# Substitutions in a minibinder against Sigma-70 region 2

The target is Sigma-70 region 2 from Peptostreptococcaceae.

Target sequence: MNNFKTYEDVENLVVIFFEGDEYEKTQALEEIISSFKPLIVKLMMKYFHRYDEDFMQDGIVELIQRTISYDYKKYHKFSGYIKFYMEHYFRRLYFKQNFEQNISCDELYDTDISQNDIYDYEITSMVENLEEKQCYIIRENVLKNKKLKKVARDMNISYIYAKKIKKRAIENLKKSM

Starting binder sequence: MSVPETLARRFDKAMIDARPLLKGDNDDADLLTVLTVLFRNAKKRGDAFKMGAALIRLKEALANAQKKARKKGGKHN

Computed backbone of the complex, before any changes:
Amino acid sequence: MNNFKTYEDVENLVVIFFEGDEYEKTQALEEIISSFKPLIVKLMMKYFHRYDEDFMQDGIVELIQRTISYDYKKYHKFSGYIKFYMEHYFRRLYFKQNFEQNISCDELYDTDISQNDIYDYEITSMVENLEEKQCYIIRENVLKNKKLKKVARDMNISYIYAKKIKKRAIENLKKSM
Amino acid sequence: MSVPETLARRFDKAMIDARPLLKGDNDDADLLTVLTVLFRNAKKRGDAFKMGAALIRLKEALANAQKKARKKGGKHN
Repeated sequence: MNNFKTYEDVENLVVIFFEGDEYEKTQALEEIISSFKPLIVKLMMKYFHRYDEDFMQDGIVELIQRTISYDYKKYHKFSGYIKFYMEHYFRRLYFKQNFEQNISCDELYDTDISQNDIYDYEITSMVENLEEKQCYIIRENVLKNKKLKKVARDMNISYIYAKKIKKRAIENLKKSM
Repeated sequence: MSVPETLARRFDKAMIDARPLLKGDNDDADLLTVLTVLFRNAKKRGDAFKMGAALIRLKEALANAQKKARKKGGKHN
């Protein structure tokens, strides 16, 4: 029996995370997080010399963000990718607390367009069950930050009518809770 | 602690800062509102992936809204 995950085992989890159904995605994500919790602890101890549950929870959120942003179809080096970005995350947190610097290492290494597109796709799919006009306004105006007047023009409706549709869309989202 | 529980705790922490911003009648408030609803819906279904995506986007939207609030206050100088 082998209690260690190989890099190939982790790569297989990543494929399941991206291609699996809701249950498979959740299970794969939990296994990925479990595999990298020791890295979070190691980095926490390296930079802050103590265990802190808030650092653990924030580290887990960062790990999830980097997993979602990973291009599994282009690359096969997930473990190295995670080690790189988690190290930079904790280093940035250390400098922010001790030196009040505004510059983030993530800003130096990330392209905004690629990561924003991935998050925007996932988030916009979560509203697909709204009525067609409602869905379009929430996606384009609220989630993509297009001006509502522009969205209304694209839909060939009045601005006032677009505001009414938007308000109803948000109410309907609250009701589906 | 499970992943959904971790995400729920970080969501609750983010909501402390987001709650006063939700009261506005502006695009930032609308975005924050939609994202909080999406997170809560994902939580009811136990969908950690969607919970994570919504929380991450919420934290980004919150940071942006807070940055705008500081600039507005600072322009009185």

All structures and binding changes described here are computational predictions, not experimental observations.

## 1. L7F/L35I

The starting binder is the first template. Its L7, in helix 1, contacts target I64, while L35, in helix 2, grazes target I123 and L143. Our model estimates that L7F/L35I diminishes binding. Neither new residue holds a contact, and binder R10 loses its salt bridge to target D54. The bulkier ring may unsettle helix 1, although L35I could also contribute.

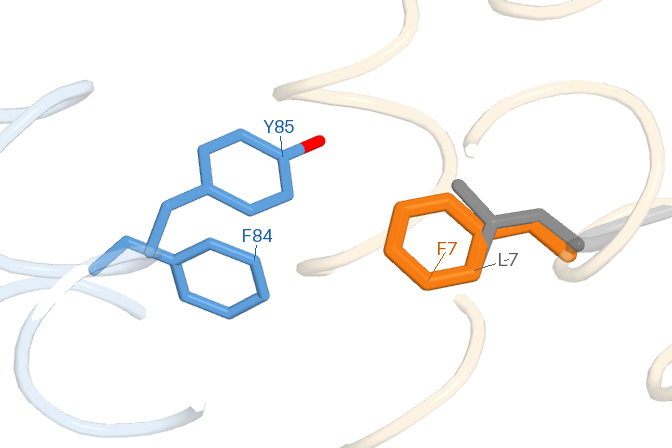
L7F near target F84 and Y85, with the template overlaid on the variant's pose (old side chain gray, new orange, target blue). Here and below, any dashes link polar atoms that lie close in one sampled model; the text follows the consensus of the predictions, so the two can differ.

## 2. R9A/E60D

Binder R9 (helix 1) rests against target Q57, and binder E60 (helix 3) has no persistent partner. R9A/E60D yields a binder predicted to equal the template. A9 only brushes Q57 and D60 remains unpaired, suggesting that the long arginine contributes little.

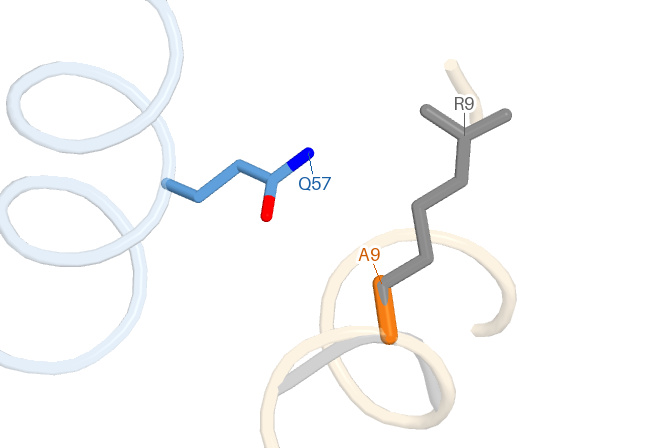
R9A beside target Q57.

## 3. R9V/F49Y

Binder R9 contacts target Q57, while F49, in helix 3, sits against target F17, I68 and E122. Per the calculation, R9V/F49Y appears neutral. V9 skims Q57. Y49 keeps the ring's contacts, reaches target K25 and hydrogen-bonds to E122, with no evident net benefit.

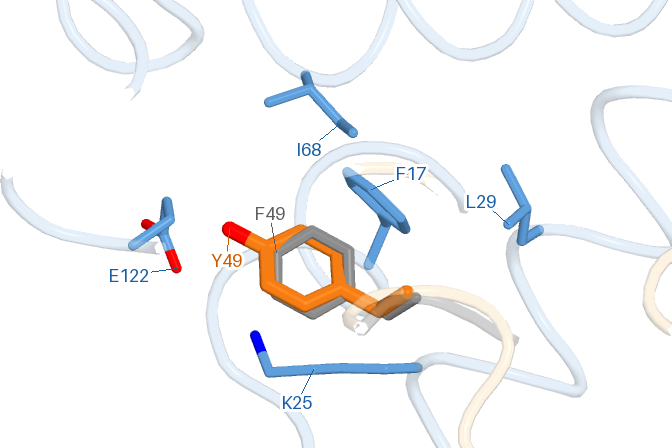
F49Y among target F17, K25, L29, I68 and E122.

## 4. K50Y/G52L

In helix 3, binder K50 forms a salt bridge with target E22 and contacts M126; binder G52 grazes target I64. With K50Y/G52L in place, the modelled binder underperforms the template. Y50 trades the salt bridge for contact with target E122 and a hydrogen bond to S125. L52 meets I64, which binder L7 no longer reaches, so the added bulk may displace helix 1.

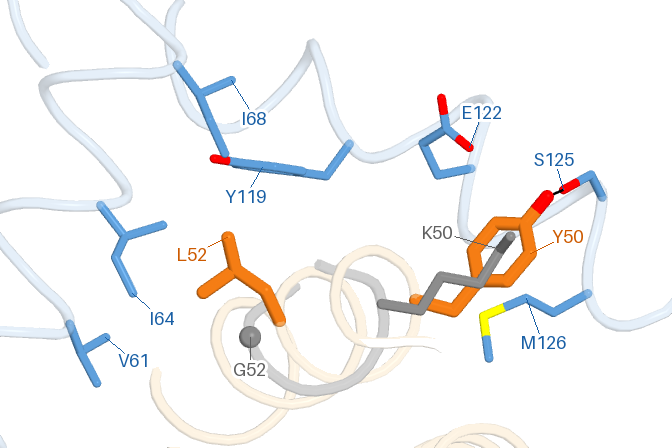
K50Y/G52L with target I64, E122, S125 and M126.

## 5. V3P/F49P

Binder V3 (helix 1) contacts target E30 and I33, and binder F49 contacts target F17, I68 and E122. With V3P/F49P, predicted binding likely ranks alongside the template's. P3 retains both partners, while P49 lies against target F17, K25, T26 and L29. Both sit near the beginning of a helix, where proline is often tolerated.

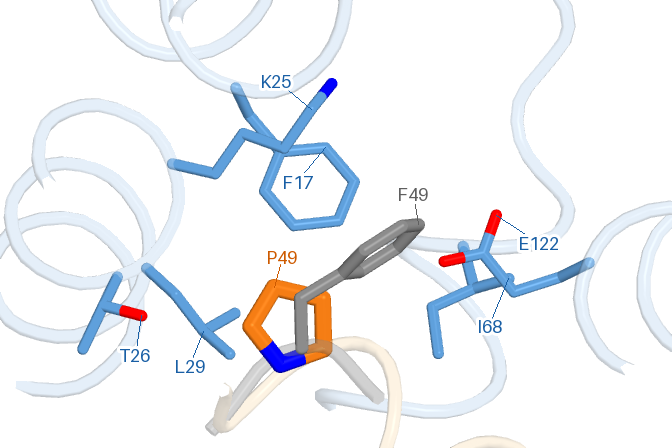
F49P among target F17, K25, T26, L29, I68 and E122.

## 6. K50E/A53K

Binder K50 pairs with target E22 and touches M126, while A53, a helical turn away, contacts target I123. In predicted binding, K50E/A53K has the advantage over the template. E50 gives up the salt bridge, K53 extends to target I118 and Y121, and binder V34 and L38 gain contact with target L143. The lysine's longer reach and this repacking may outweigh the lost charge pair, though neither substitution is isolated. This variant becomes the template.

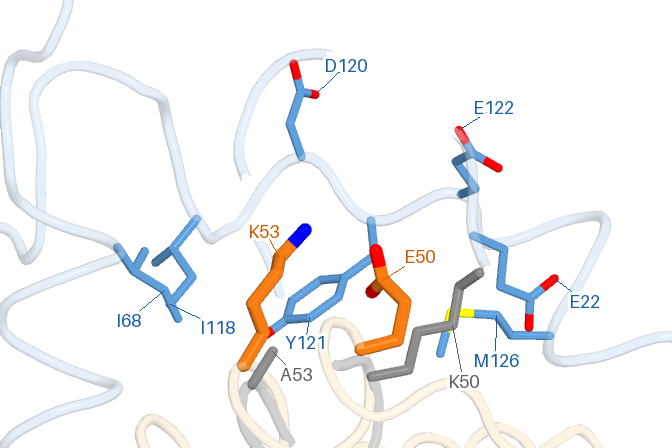
K50E/A53K with target E22, I118, Y121 and M126.

## 7. D30R/I56D

Binder D30 (helix 2) forms a salt bridge with target K166 and touches I170; binder I56 (helix 3) contacts target I64 and Q65. Our model estimates that D30R/I56D greatly diminishes binding. The variant cannot be placed reliably, so its contacts are unknown. Plausibly, arginine repels K166 while aspartate brings charge against a hydrophobic surface.

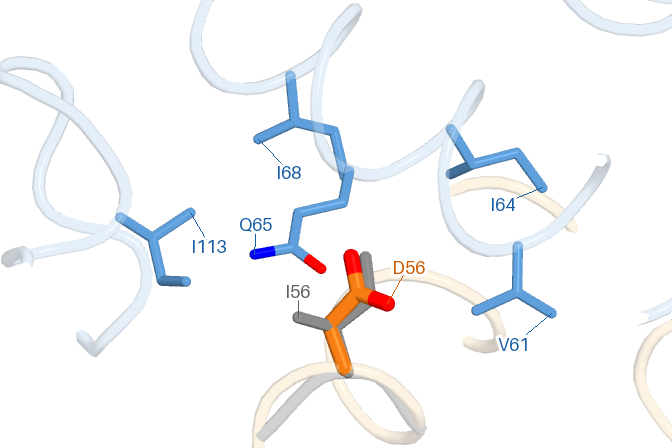
I56D near target I64 and Q65, with the variant overlaid on the template's pose.

## 8. R10K/L38F

Binder R10 (helix 1) forms salt bridges with target D54 and D58, hydrogen-bonds to Q57 and contacts V61. Binder L38 (helix 2) meets target Y121, M126 and L143. R10K/L38F yields a looser binder in the prediction. K10 keeps the D58 salt bridge but hydrogen-bonds to D54 through its backbone, and F38 exchanges Y121 for target S125. A single amine probably cannot reproduce the guanidinium's network, although F38 may share the cost.

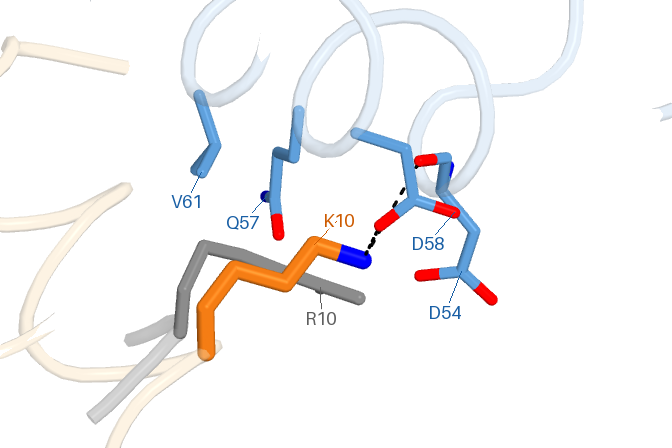
R10K with target D54, Q57, D58 and V61.

## 9. F49N/I56T

Binder F49 now contacts target F17 and K25, and binder I56 contacts target I64 and Q65. Per the calculation, F49N/I56T appears to compromise binding. N49 retains only F17 and T56 only Q65. These smaller, polar side chains likely bury less hydrophobic surface.

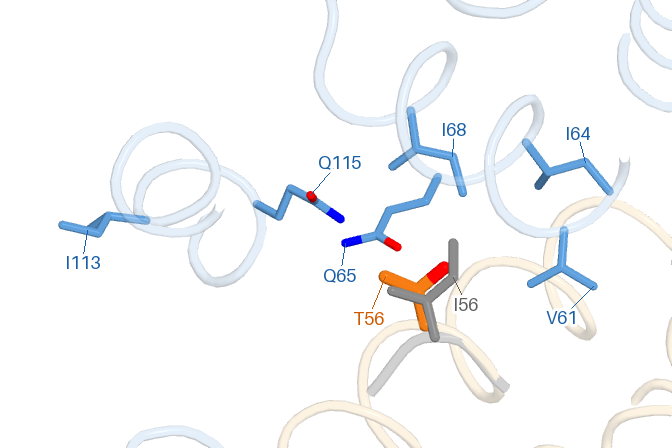
I56T near target V61, I64, Q65 and I68.

## 10. V37N/K59M

Binder V37 (helix 2) nestles against target L173 and M177, while binder K59 (helix 3) brushes target D58, V61 and Y109. With V37N/K59M in place, the modelled binder falls far short of the template. N37 hydrogen-bonds to target S176 but loses M177, M59 contacts V61 and Y109, and binder R10 loses target D54. An amide may suit the hydrophobic patch poorly, and methionine removes a positive charge near D58.

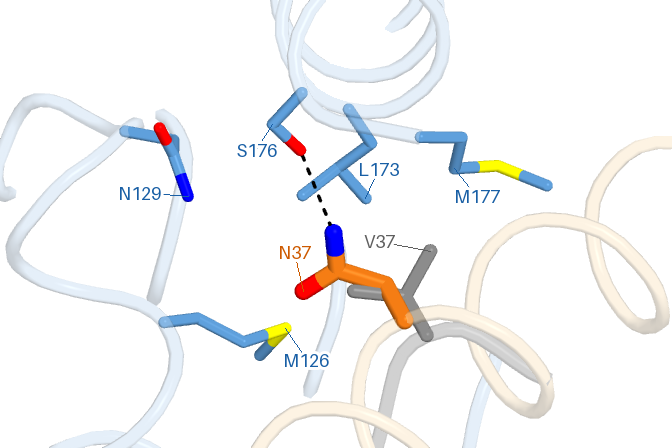
V37N beside target L173, S176 and M177.

## 11. R45F/K67R

Binder R45 (helix 2) forms a salt bridge with target E22 and contacts M126; binder K67 (helix 3) has no lasting partner. With R45F/K67R, predicted binding likely ranks below the template's. F45 merely skims E22 and R67 stays unengaged, making the lost salt bridge the likelier cause.

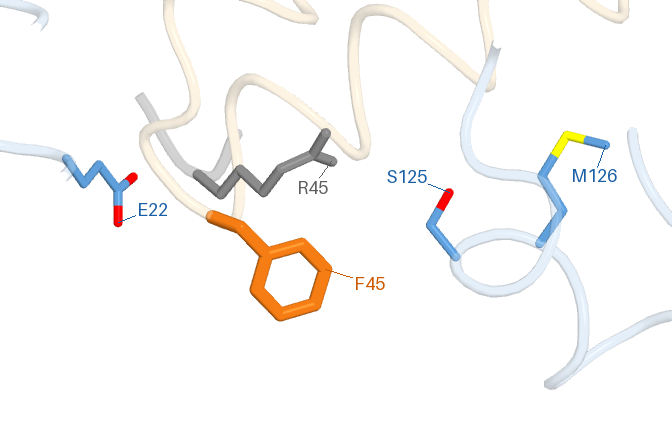
R45F with target E22, S125 and M126.

## 12. R10N/V37M

Binder R10 engages target D54, Q57, D58 and V61, and binder V37 contacts target L173 and M177. Against R10N/V37M, the template has the predicted binding advantage. M37 keeps both partners and adds target S176, but N10 retains only V61. Asparagine, short and neutral, cannot form the salt bridges, which probably explains much of the loss.

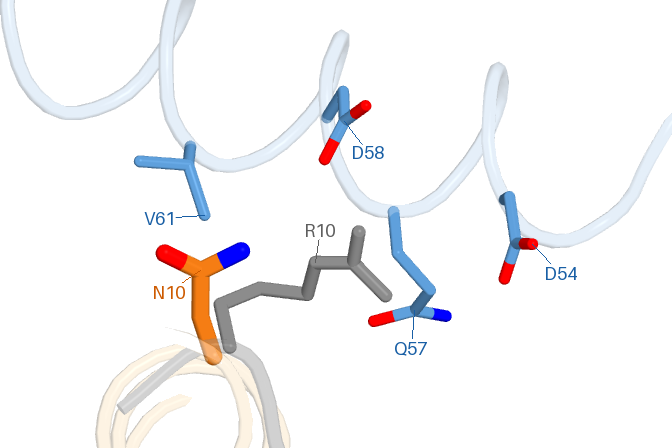
R10N with target D54, Q57, D58 and V61.

## 13. S2T/V37L

Binder S2, in the N-terminal loop, grazes target E30, while binder V37 contacts target L173 and M177. Our model estimates that S2T/V37L diminishes binding. T2 behaves like serine. L37 adds target K174, but binder V34 and L38 lose target L143, suggesting that the larger side chain shifts helix 2.

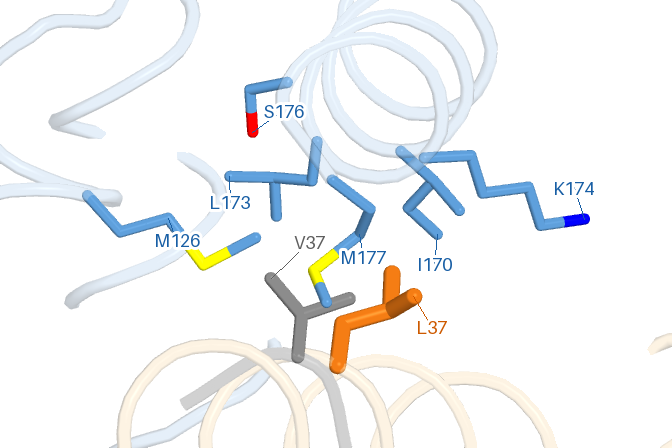
V37L among target L173, K174 and M177.

## 14. K59R/A63P

In helix 3, binder K59 lightly touches target D58, V61 and Y109, and binder A63 has no stable contact. K59R/A63P yields a tighter binder in the prediction. R59 forms a salt bridge with D58, P63 stays unengaged, and binder K53 gains target Y119. The new charge pair is a plausible cause, although proline could act by reshaping the helix. This variant becomes the template.

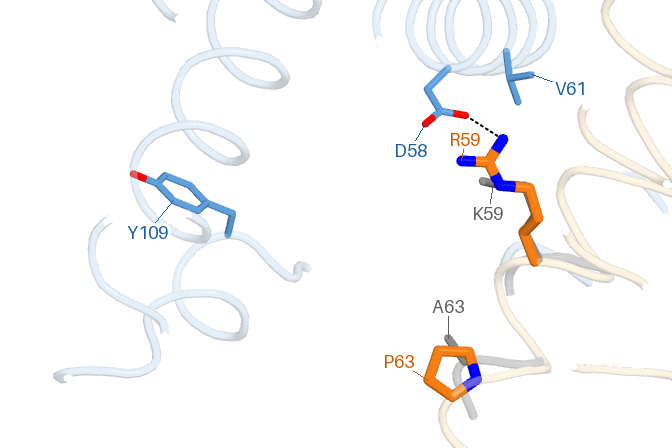
K59R/A63P with target D58, V61 and Y109.

## 15. T6I/K53A

Binder T6 (helix 1) contacts target Q57 and I60, and binder K53 lies against target Y119. Per the calculation, T6I/K53A appears to compromise binding. Both positions keep their partners, and A53 adds a backbone hydrogen bond to Y119. The contacts do not explain the decline.

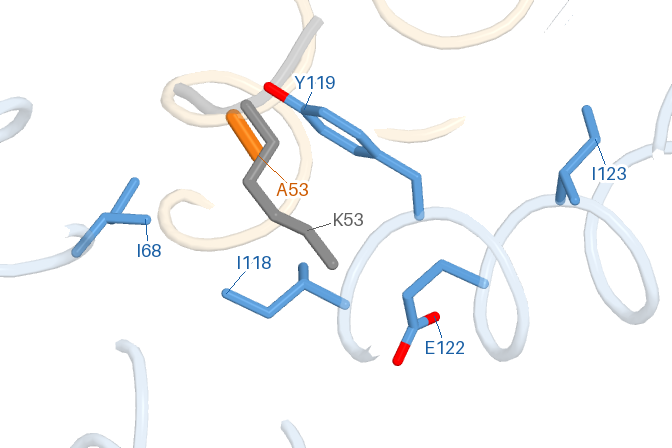
K53A near target I118, Y119, E122 and I123.

## 16. R10Y/E60Q

Binder R10 bridges target D54 and D58, and binder E60 now hydrogen-bonds to target Q65. With R10Y/E60Q in place, the modelled binder underperforms the template by a wide margin. Y10 keeps only target Q57, Q60 loses the hydrogen bond, and binder T6 leaves target Q57 and I60. A bulky, neutral ring probably both breaks the charge network and dislodges helix 1.

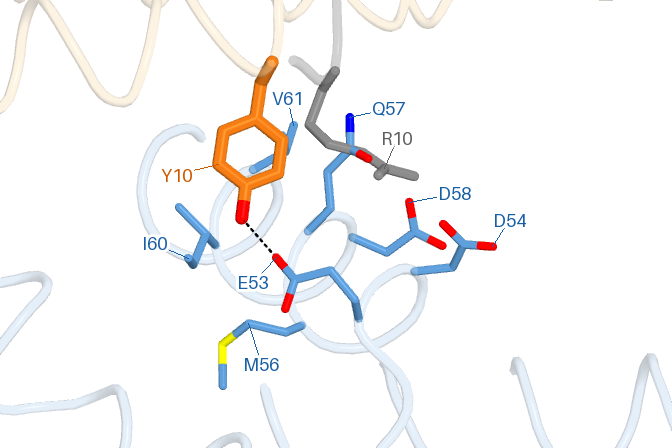
R10Y with target D54, Q57, D58 and V61.

## 17. D47N/K68N

Binder D47, in the loop between helices 2 and 3, sits against the like-charged target E22; binder K68 (helix 3) has no regular partner. With D47N/K68N, predicted binding likely ranks alongside the template's. N47 hydrogen-bonds to E22 and N68 remains free. Any relief of repulsion may be offset as binder E50 and K53 lose target E122 and Y119.

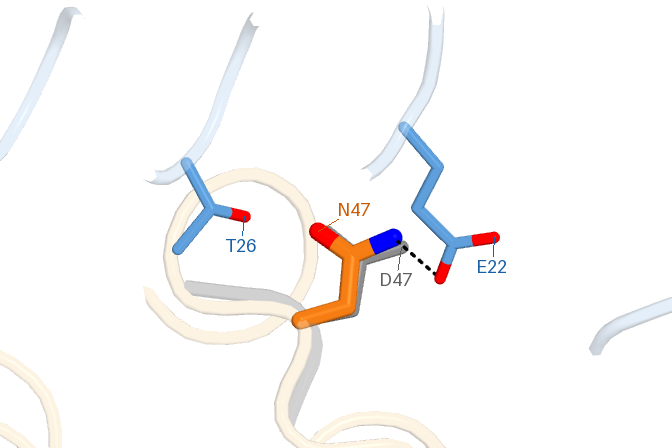
D47N beside target E22 and T26.

## 18. R10Q/E50N

Binder R10 pairs with target D54 and D58, while binder E50 contacts target E122. Against R10Q/E50N, predicted binding favors the template. Q10 keeps target V61 and the hydrogen bond to Q57 but neither salt bridge, and binder R59 also loses D58. N50 moves to target M126. Hydrogen bonding alone seems unable to replace the charge at position 10.

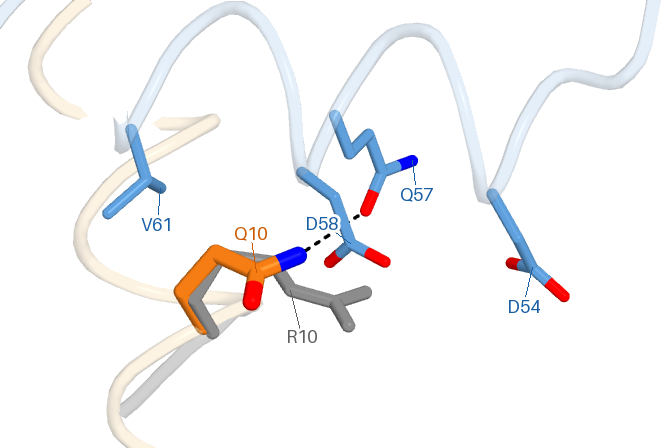
R10Q with target D54, Q57, D58 and V61.

## Final design and target preferences

The best design is variant 14, which carries K50E/A53K/K59R/A63P and is predicted to bind far better than the starting binder.

Final sequence: MSVPETLARRFDKAMIDARPLLKGDNDDADLLTVLTVLFRNAKKRGDAFEMGKALIRLREALPNAQKKARKKGGKHN

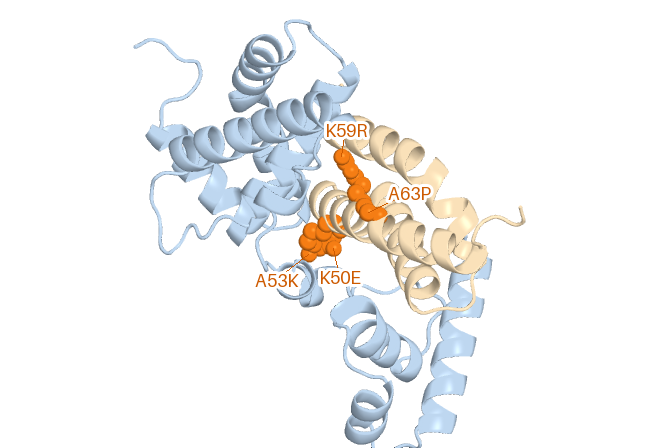
The final complex, with the target pale blue, the binder pale orange and substituted side chains as orange spheres.

Because substitutions come in pairs, individual roles remain inferences. The predictions favor complementary charge, above all binder R10 against target D54 and D58: every variant replacing it fares worse, even with lysine. Binder R59 adds to this network, R45 pairs with target E22, and D27 and D30 pair with target K166.

The predictions also favor well-fitted aliphatic side chains: binder L7 and I56 at target I64, V34 and L38 at target L143, and V37 at target L173 and M177. Binder K53, introduced with E50, supplies a long side chain against target Y119. Binder position 9 accepts alanine or valine, and position 49 accepts phenylalanine, tyrosine or proline.

The changes to avoid, by these predictions, are removing the interface arginines at binder positions 10 and 45, reversing the charge at 30, placing polar residues at 37 or 56, and adding bulk at 7, 37, 38 or 52.